# Designing a minibinder against Sphingomonas glyoxalase

The target is a glyoxalase from Sphingomonas.

Target sequence: MSGYATLGTNDIDAALTFYDALFATVGGKRLMQLPDDRKLTFYGAGAAKPMLVVGKPYDGQAATTGNGTMVALAADPRAQVDQVHGKAIELGGADAGAPGLRGPDEMSFYGAYCRDLDDNKLCVFKIG

Starting binder sequence: QNKATRLLAEAAADVLLDQGLDIPLRLVRPDASKIYYAYVKDGKPTVTDNADLVRGPKEVEVLD

The two are predicted to dock like this:
Amino acid sequence: MSGYATLGTNDIDAALTFYDALFATVGGKRLMQLPDDRKLTFYGAGAAKPMLVVGKPYDGQAATTGNGTMVALAADPRAQVDQVHGKAIELGGADAGAPGLRGPDEMSFYGAYCRDLDDNKLCVFKIG
Amino acid sequence: QNKATRLLAEAAADVLLDQGLDIPLRLVRPDASKIYYAYVKDGKPTVTDNADLVRGPKEVEVLD
Repeated sequence: MSGYATLGTNDIDAALTFYDALFATVGGKRLMQLPDDRKLTFYGAGAAKPMLVVGKPYDGQAATTGNGTMVALAADPRAQVDQVHGKAIELGGADAGAPGLRGPDEMSFYGAYCRDLDDNKLCVFKIG
Repeated sequence: QNKATRLLAEAAADVLLDQGLDIPLRLVRPDASKIYYAYVKDGKPTVTDNADLVRGPKEVEVLD
């Protein structure tokens, strides 16, 4: 099963600059942009894999975050978790949790957290 | 390249349906020999390589 999450932005040009550079560090890229006035832009590692879609909100209102919402991006190796987290902050995002082991030791979950330019919460992680 | 473009056309058609977008798409990629179209037909995400079935598509460059 593949799927996508949609993130909203109040400044599409800034958001696309952020996500173009961020995905370049994790081995992903912009896959396509729909020719619509919301400028829905697909990011991912390729066809039939999970995608992130960034664009203007459907209803034309200001984009907001959802309490309890987070999008997690897989990375490999652990150093890539550090690199993506650092790049997000370099690009103007906010630190929301430095890279490190989290949860039960048996899971070997190594993760980092940040917020993008629209305050959407992101996690970058490696298991193992 | 043709398989990857078809799969992205399927994803695009799913998004068109999910987001309520009535915009037929013509997906192009520089190194692919085949052009795929994505649109919504009778409430279903639809992909075709037959241009005659699609009216007024807008072009989308695929970068995969």

Every structure and outcome described here was computed, and none was measured.

## 1. L16F

L16F was predicted to impair binding. L16, in the binder's first helix, only grazed target L34, and with phenylalanine the complex could not be modelled reliably. The ring may have been too bulky, although that faint contact explained little.

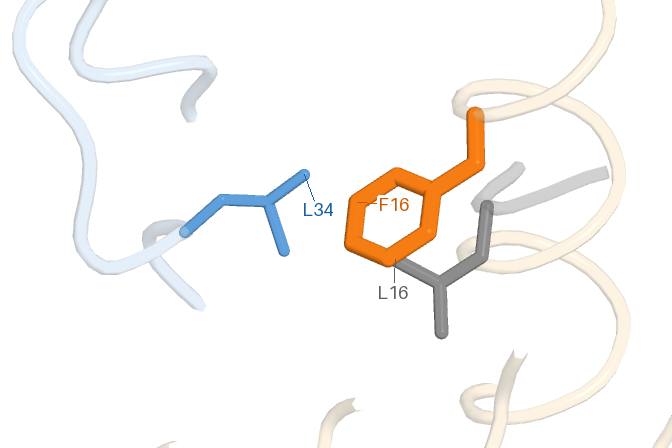
L16F is shown near target L34, with the old side chain in gray, the new one in orange and target residues in blue. Throughout, dashed lines are the polar contacts of just the one model drawn; the description keeps to bonds found in a majority of the models.

## 2. Q19L

With Q19L, predicted affinity was lower. Binder Q19, on the same helix, had hydrogen-bonded to target R38 and rested against L40. Leucine cannot make that bond, which may explain why this candidate had no dependable placement.

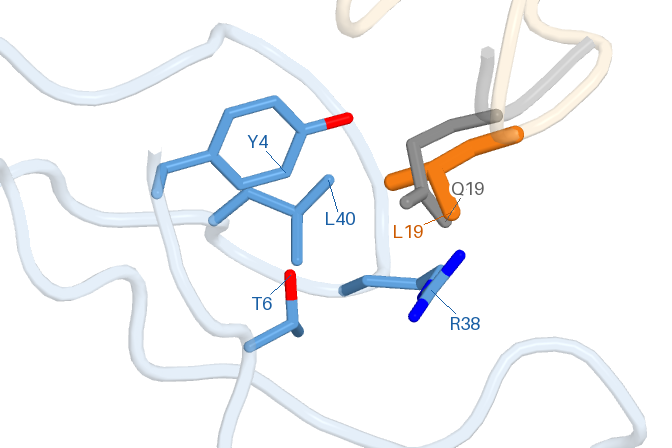
Q19L is shown with target Y4, T6, R38 and L40.

## 3. L63I

L63I was predicted to be tolerated, without a gain, and was not kept. In the binder's C-terminal loop, isoleucine preserved the backbone pairing with target L31. It lay against target K29 instead of hydrogen-bonding to it and lost the contact with R30. Main-chain pairing can survive a side-chain swap, which may account for the neutral result.

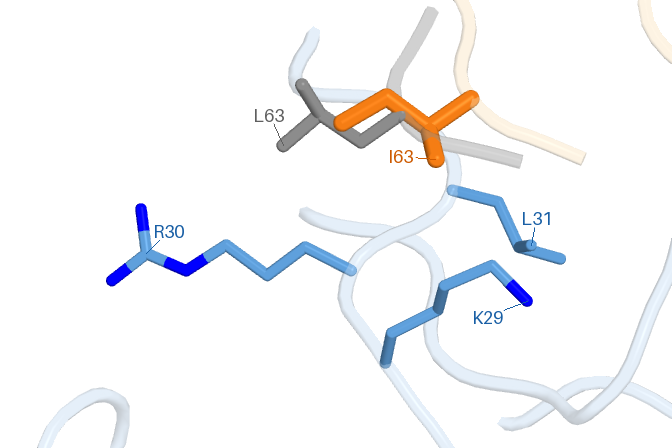
L63I is shown with target K29, R30 and L31.

## 4. L7Y + L8A

L7Y + L8A was predicted to destabilize the complex. Both leucines lay early in the binder's helix, L7 against target A47 and A48, and L8 against target M32 and A47. The candidate's position was uncertain. Shrinking residue 8 may have removed useful hydrophobic surface, but its effect could not be separated from that of Y7.

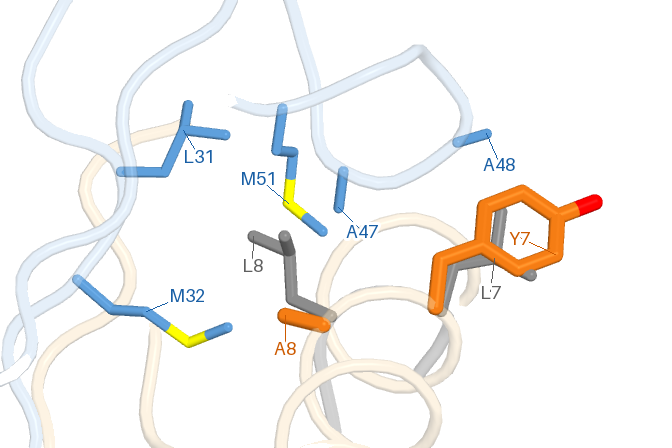
L7Y + L8A is shown with target L31, M32, A47, A48 and M51.

## 5. E61S

E61S left predicted affinity essentially unchanged, and the parent sequence stood. Glutamate and serine alike only brushed target L31 and M32 from this binder loop, suggesting that the side chain contributed little.

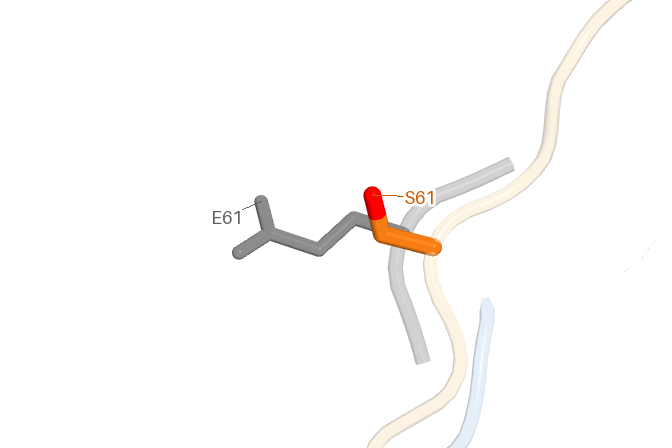
E61S is shown with no target residue close enough to be drawn.

## 6. L27Y + L63V

The modelled interaction got weaker with L27Y + L63V. L27, in the binder's first strand, had scarcely reached target M32, while binder L63 lay along target K29, R30 and L31. No trustworthy arrangement emerged, so it remained unclear whether the larger residue at 27 or the smaller one at 63 was responsible.

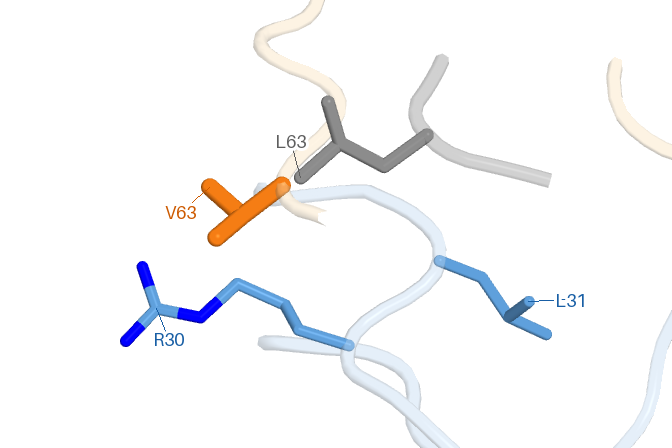
L63V is shown laid onto the earlier design's pose, beside target R30 and L31.

## 7. L7W + L25V

L7W + L25V was predicted to be tolerated but brought no advantage, and was set aside. Binder W7 retained the contacts with target A47 and A48 and also reached S2 and M51. In the binder's first strand, V25 met target P35 as leucine had. Broader contact did not translate into higher predicted affinity.

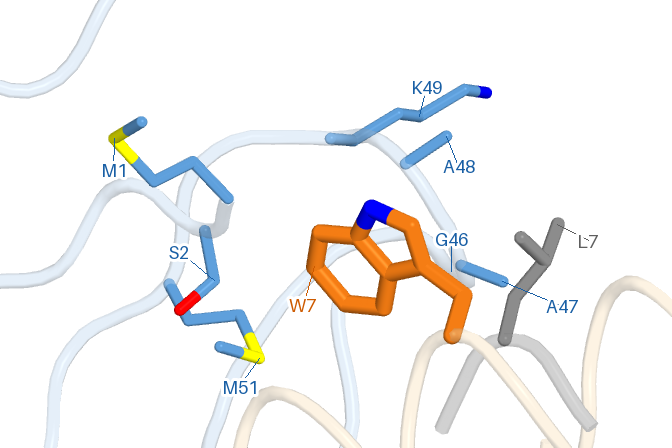
L7W is shown with target M1, S2, G46, A47, A48, K49 and M51.

## 8. L8Y + A11R

L8Y + A11R was predicted to improve binding and became the parent sequence. Binder Y8 kept leucine's contacts with target M32 and A47, added L31, G46 and M51, and hydrogen-bonded to the A47 backbone. Binder A11 had touched only target M51, whereas R11 also reached S2 and hydrogen-bonded to the backbones of G3, A47 and K49. Elsewhere, binder D64 formed a salt bridge with target K29.

Arginine's long chain and spread of hydrogen-bond donors suit exposed loop carbonyls, and tyrosine offers a broad face to hydrophobic neighbors. Either mutation, or both, could have produced the gain.

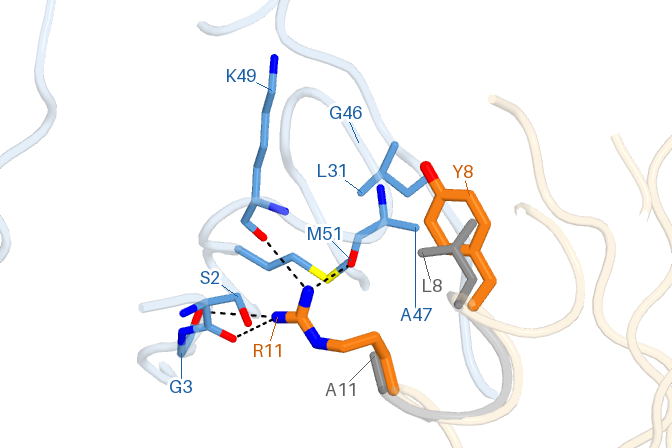
L8Y + A11R is shown with target S2, G3, L31, G46, A47, K49 and M51.

## 9. V15A + L25V

Predicted affinity was higher with V15A + L25V, and both mutations were carried forward. Binder A15 still sat against target Y4 and F42, V25 kept the contact with target P35, and binder Q19 gained a hydrogen bond to target Y4. Alanine favors helices and may have let this one settle closer. L25V had earlier been part of a neutral pair, which pointed toward V15A without isolating it.

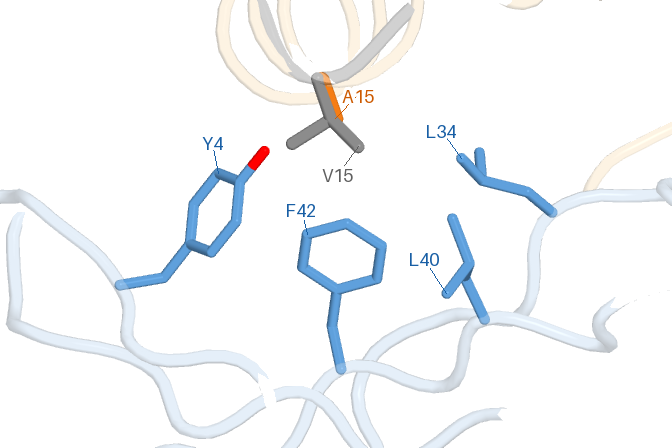
V15A is shown with target Y4, L34, L40 and F42.

## 10. A15G

A15G was predicted to be severely damaging. Without the methyl group, binder residue 15 only skimmed target Y4 and F42. Binder R11 moved against those aromatic residues and lost its hydrogen bonds to the target's G3, A47 and K49 backbones. Glycine probably left a gap and made the helix more flexible.

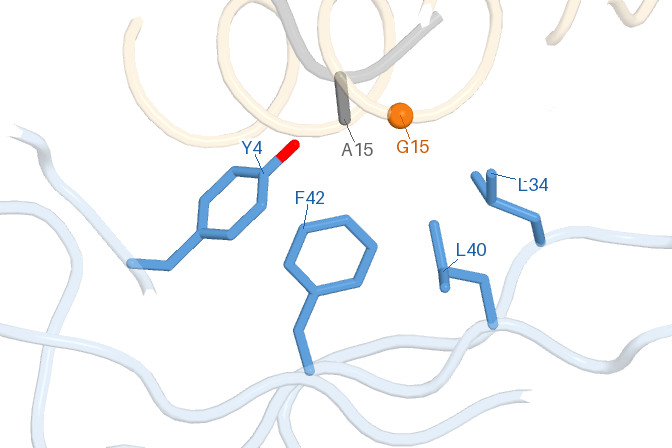
A15G is shown with target Y4, L34, L40 and F42.

## 11. L21S + L27N

The modelled interaction got much weaker with L21S + L27N. In the loop after the binder's helix, L21 had leaned on target D36, while serine found no lasting partner. Binder N27, like leucine, was at the fringe of target M32. The helix also lost contacts, including the hydrogen bond from R11 to target G3. The leucines may have supported the binder's own fold, but neither was tested alone.

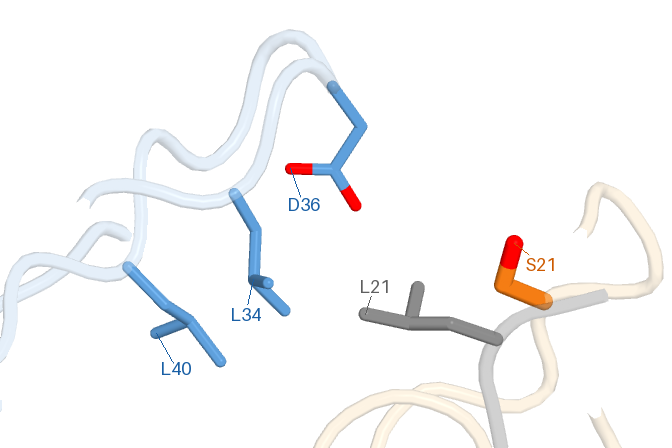
L21S is shown with target L34, D36 and L40.

## 12. Y8F + A15M

Y8F + A15M was predicted to destabilize the complex substantially. Binder F8 covered much the same surface as tyrosine but lacked the hydroxyl for bonding to the target's A47 backbone. Binder M15 reached beyond target Y4 and F42 to L34, L40 and V53, while binder A12 lost target M32 and Q19 lost its bond to target Y4. Methionine may have wedged the helix outward, though the missing hydroxyl could also have mattered.

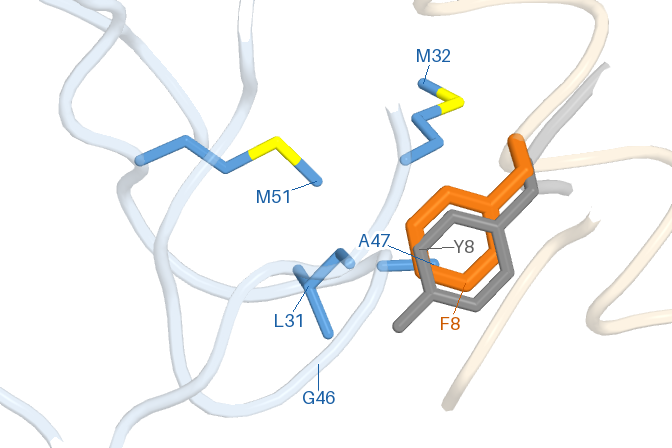
Y8F is shown with target L31, M32, G46, A47 and M51.

## 13. L63Y

L63Y was predicted to stabilize the complex and joined the parent sequence. Tyrosine kept leucine's contacts with target R30 and L31, including the backbone pairing with L31, and extended to M32. Binder E61 gained backbone pairing with target Q33, V60 reached target L34, and Q19 bonded to target T6, although Y8 lost target M51. The ring plausibly seated the binder's tail more fully along the target strand.

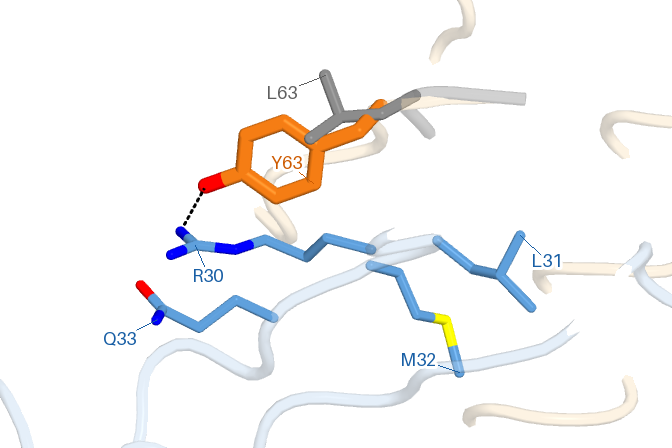
L63Y is shown with target R30, L31, M32 and Q33.

## 14. Y8N

Y8N was predicted to impair binding sharply. Binder Y8 had rested on target L31 and A47, and with asparagine no reliable binding mode was found. A short polar side chain probably could not cover this largely hydrophobic patch.

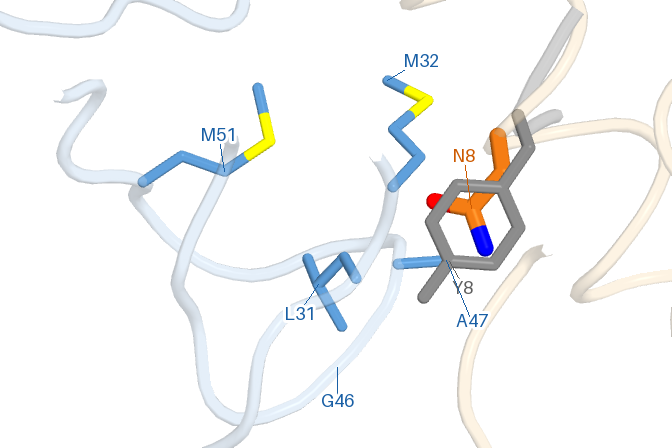
Y8N is shown with target L31, M32, G46, A47 and M51.

## 15. R11L + Q19N

Predicted affinity was far lower with R11L + Q19N. Binder L11 touched target Y4 and M51 but could not replace arginine's hydrogen bonds to the target backbone. The shorter N19 lay against target R38 and L40 without glutamine's bonds to Y4, T6 and R38. Binder D18 also lost its bond to target Y4. Polar anchors vanished at both mutated sites, leaving each one's share unresolved.

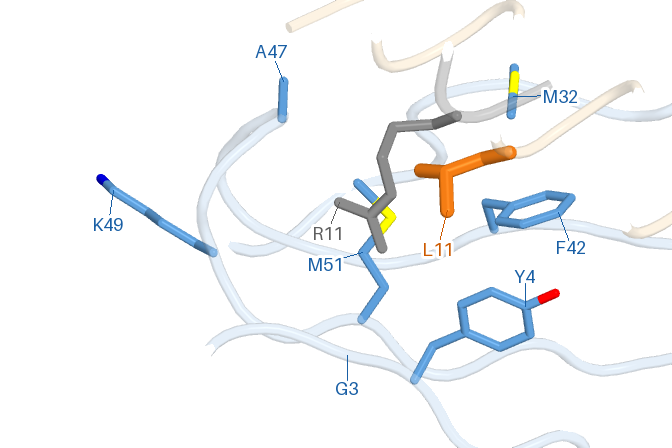
R11L is shown with target G3, Y4, M32, F42, A47, K49 and M51.

## 16. R11F

R11F was predicted to be highly damaging, and the binder could no longer be placed with confidence. A rigid, nonpolar ring cannot donate arginine's hydrogen bonds to the backbones of target G3, A47 and K49. This single mutation supported a major role for binder R11, through those bonds, its shape or both.

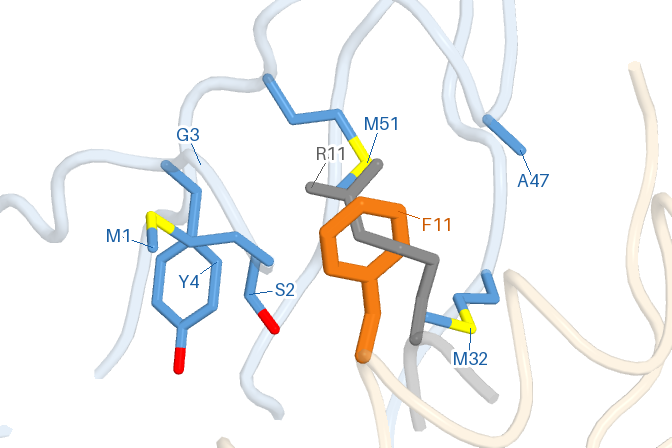
R11F is shown with target M1, S2, G3, Y4, M32, A47 and M51.

## 17. A12Q + L16V

A12Q + L16V greatly weakened the modelled interaction. Binder A12 had fitted against target M32, and L16 had made only glancing contact with target L34. The candidate's placement was unresolved. Glutamine may have crowded M32, or valine may have suited the helix less well than leucine.

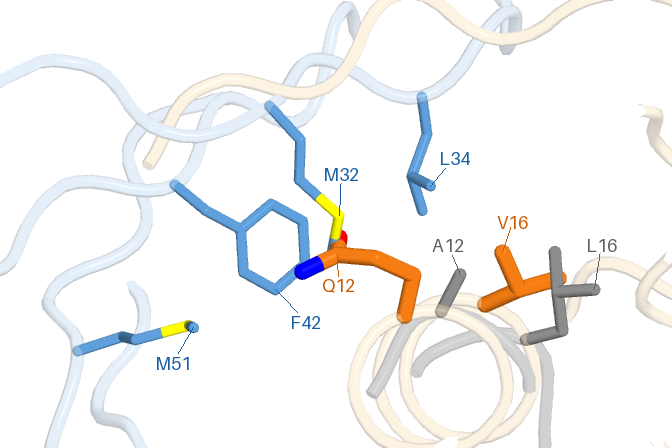
A12Q + L16V is shown laid onto the earlier design's pose, with target M32, L34, F42 and M51.

## 18. Y8L + Y63L

Y8L + Y63L, which restored both starting leucines, was predicted to impair binding severely. Binder L8 still touched target L31 and A47 and added M32 and M51, but binder R11 lost its bonds to target A47 and K49. Binder L63 kept the backbone pairing and the contact with target R30 but no longer covered L31 and M32. Undoing L63Y likely explained part of the loss, and Y8 may also have helped position R11.

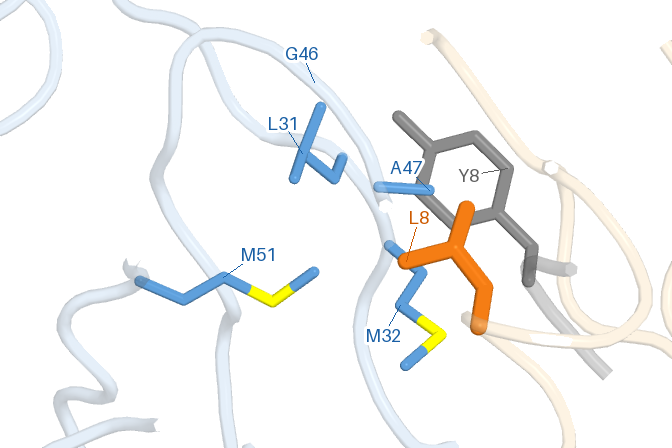
Y8L is shown with target L31, M32, G46, A47 and M51.

## The resulting design

The best design was candidate 13, carrying L8Y + A11R + V15A + L25V + L63Y. Its predicted affinity was far higher than that of the starting binder, and its interface was modelled with confidence.

Final binder sequence: QNKATRLYAERAADALLDQGLDIPVRLVRPDASKIYYAYVKDGKPTVTDNADLVRGPKEVEVYD

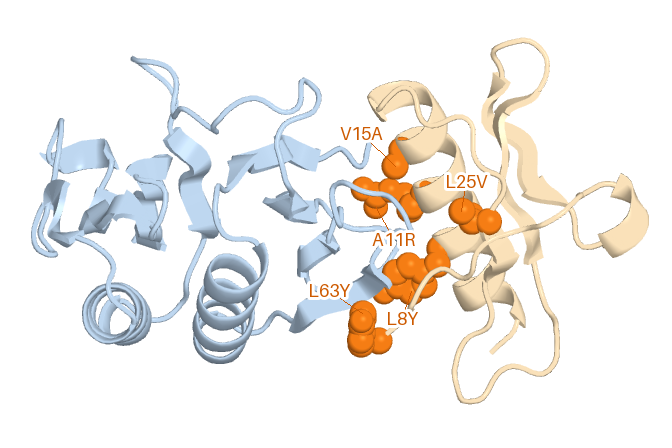
The whole final complex is shown with the target in pale blue, the binder in pale orange and the side chains that differ from the start as orange spheres.

## What this target wants from a binder

The predictions favored an interface carried by the binder's first helix and C-terminal tail. On the helix, they favored tyrosine at 8 against target L31 and A47, arginine at 11 reaching the backbones of target G3, A47 and K49, and glutamine at 19 bonding to target Y4, T6 and R38. Between these anchors, alanines at 12 and 15 fitted against target M32, Y4 and F42, although the evidence for small size came from paired mutations. In the tail, the predictions favored tyrosine at 63 over target R30, L31 and M32, accompanied by backbone pairing with L31 and Q33.

Single mutations argued against asparagine at binder position 8, phenylalanine at 11 or 16, glycine at 15 and leucine at 19. Paired mutations, less conclusively, argued against longer side chains at 12 and 15 and polar replacements for L21 and L27. Positions 7, 25 and 61 appeared more permissive. Added contacts alone were a poor guide: predicted binding was best when the side chains fitted together and the hydrogen bonds of binder R11 and Q19 stayed intact.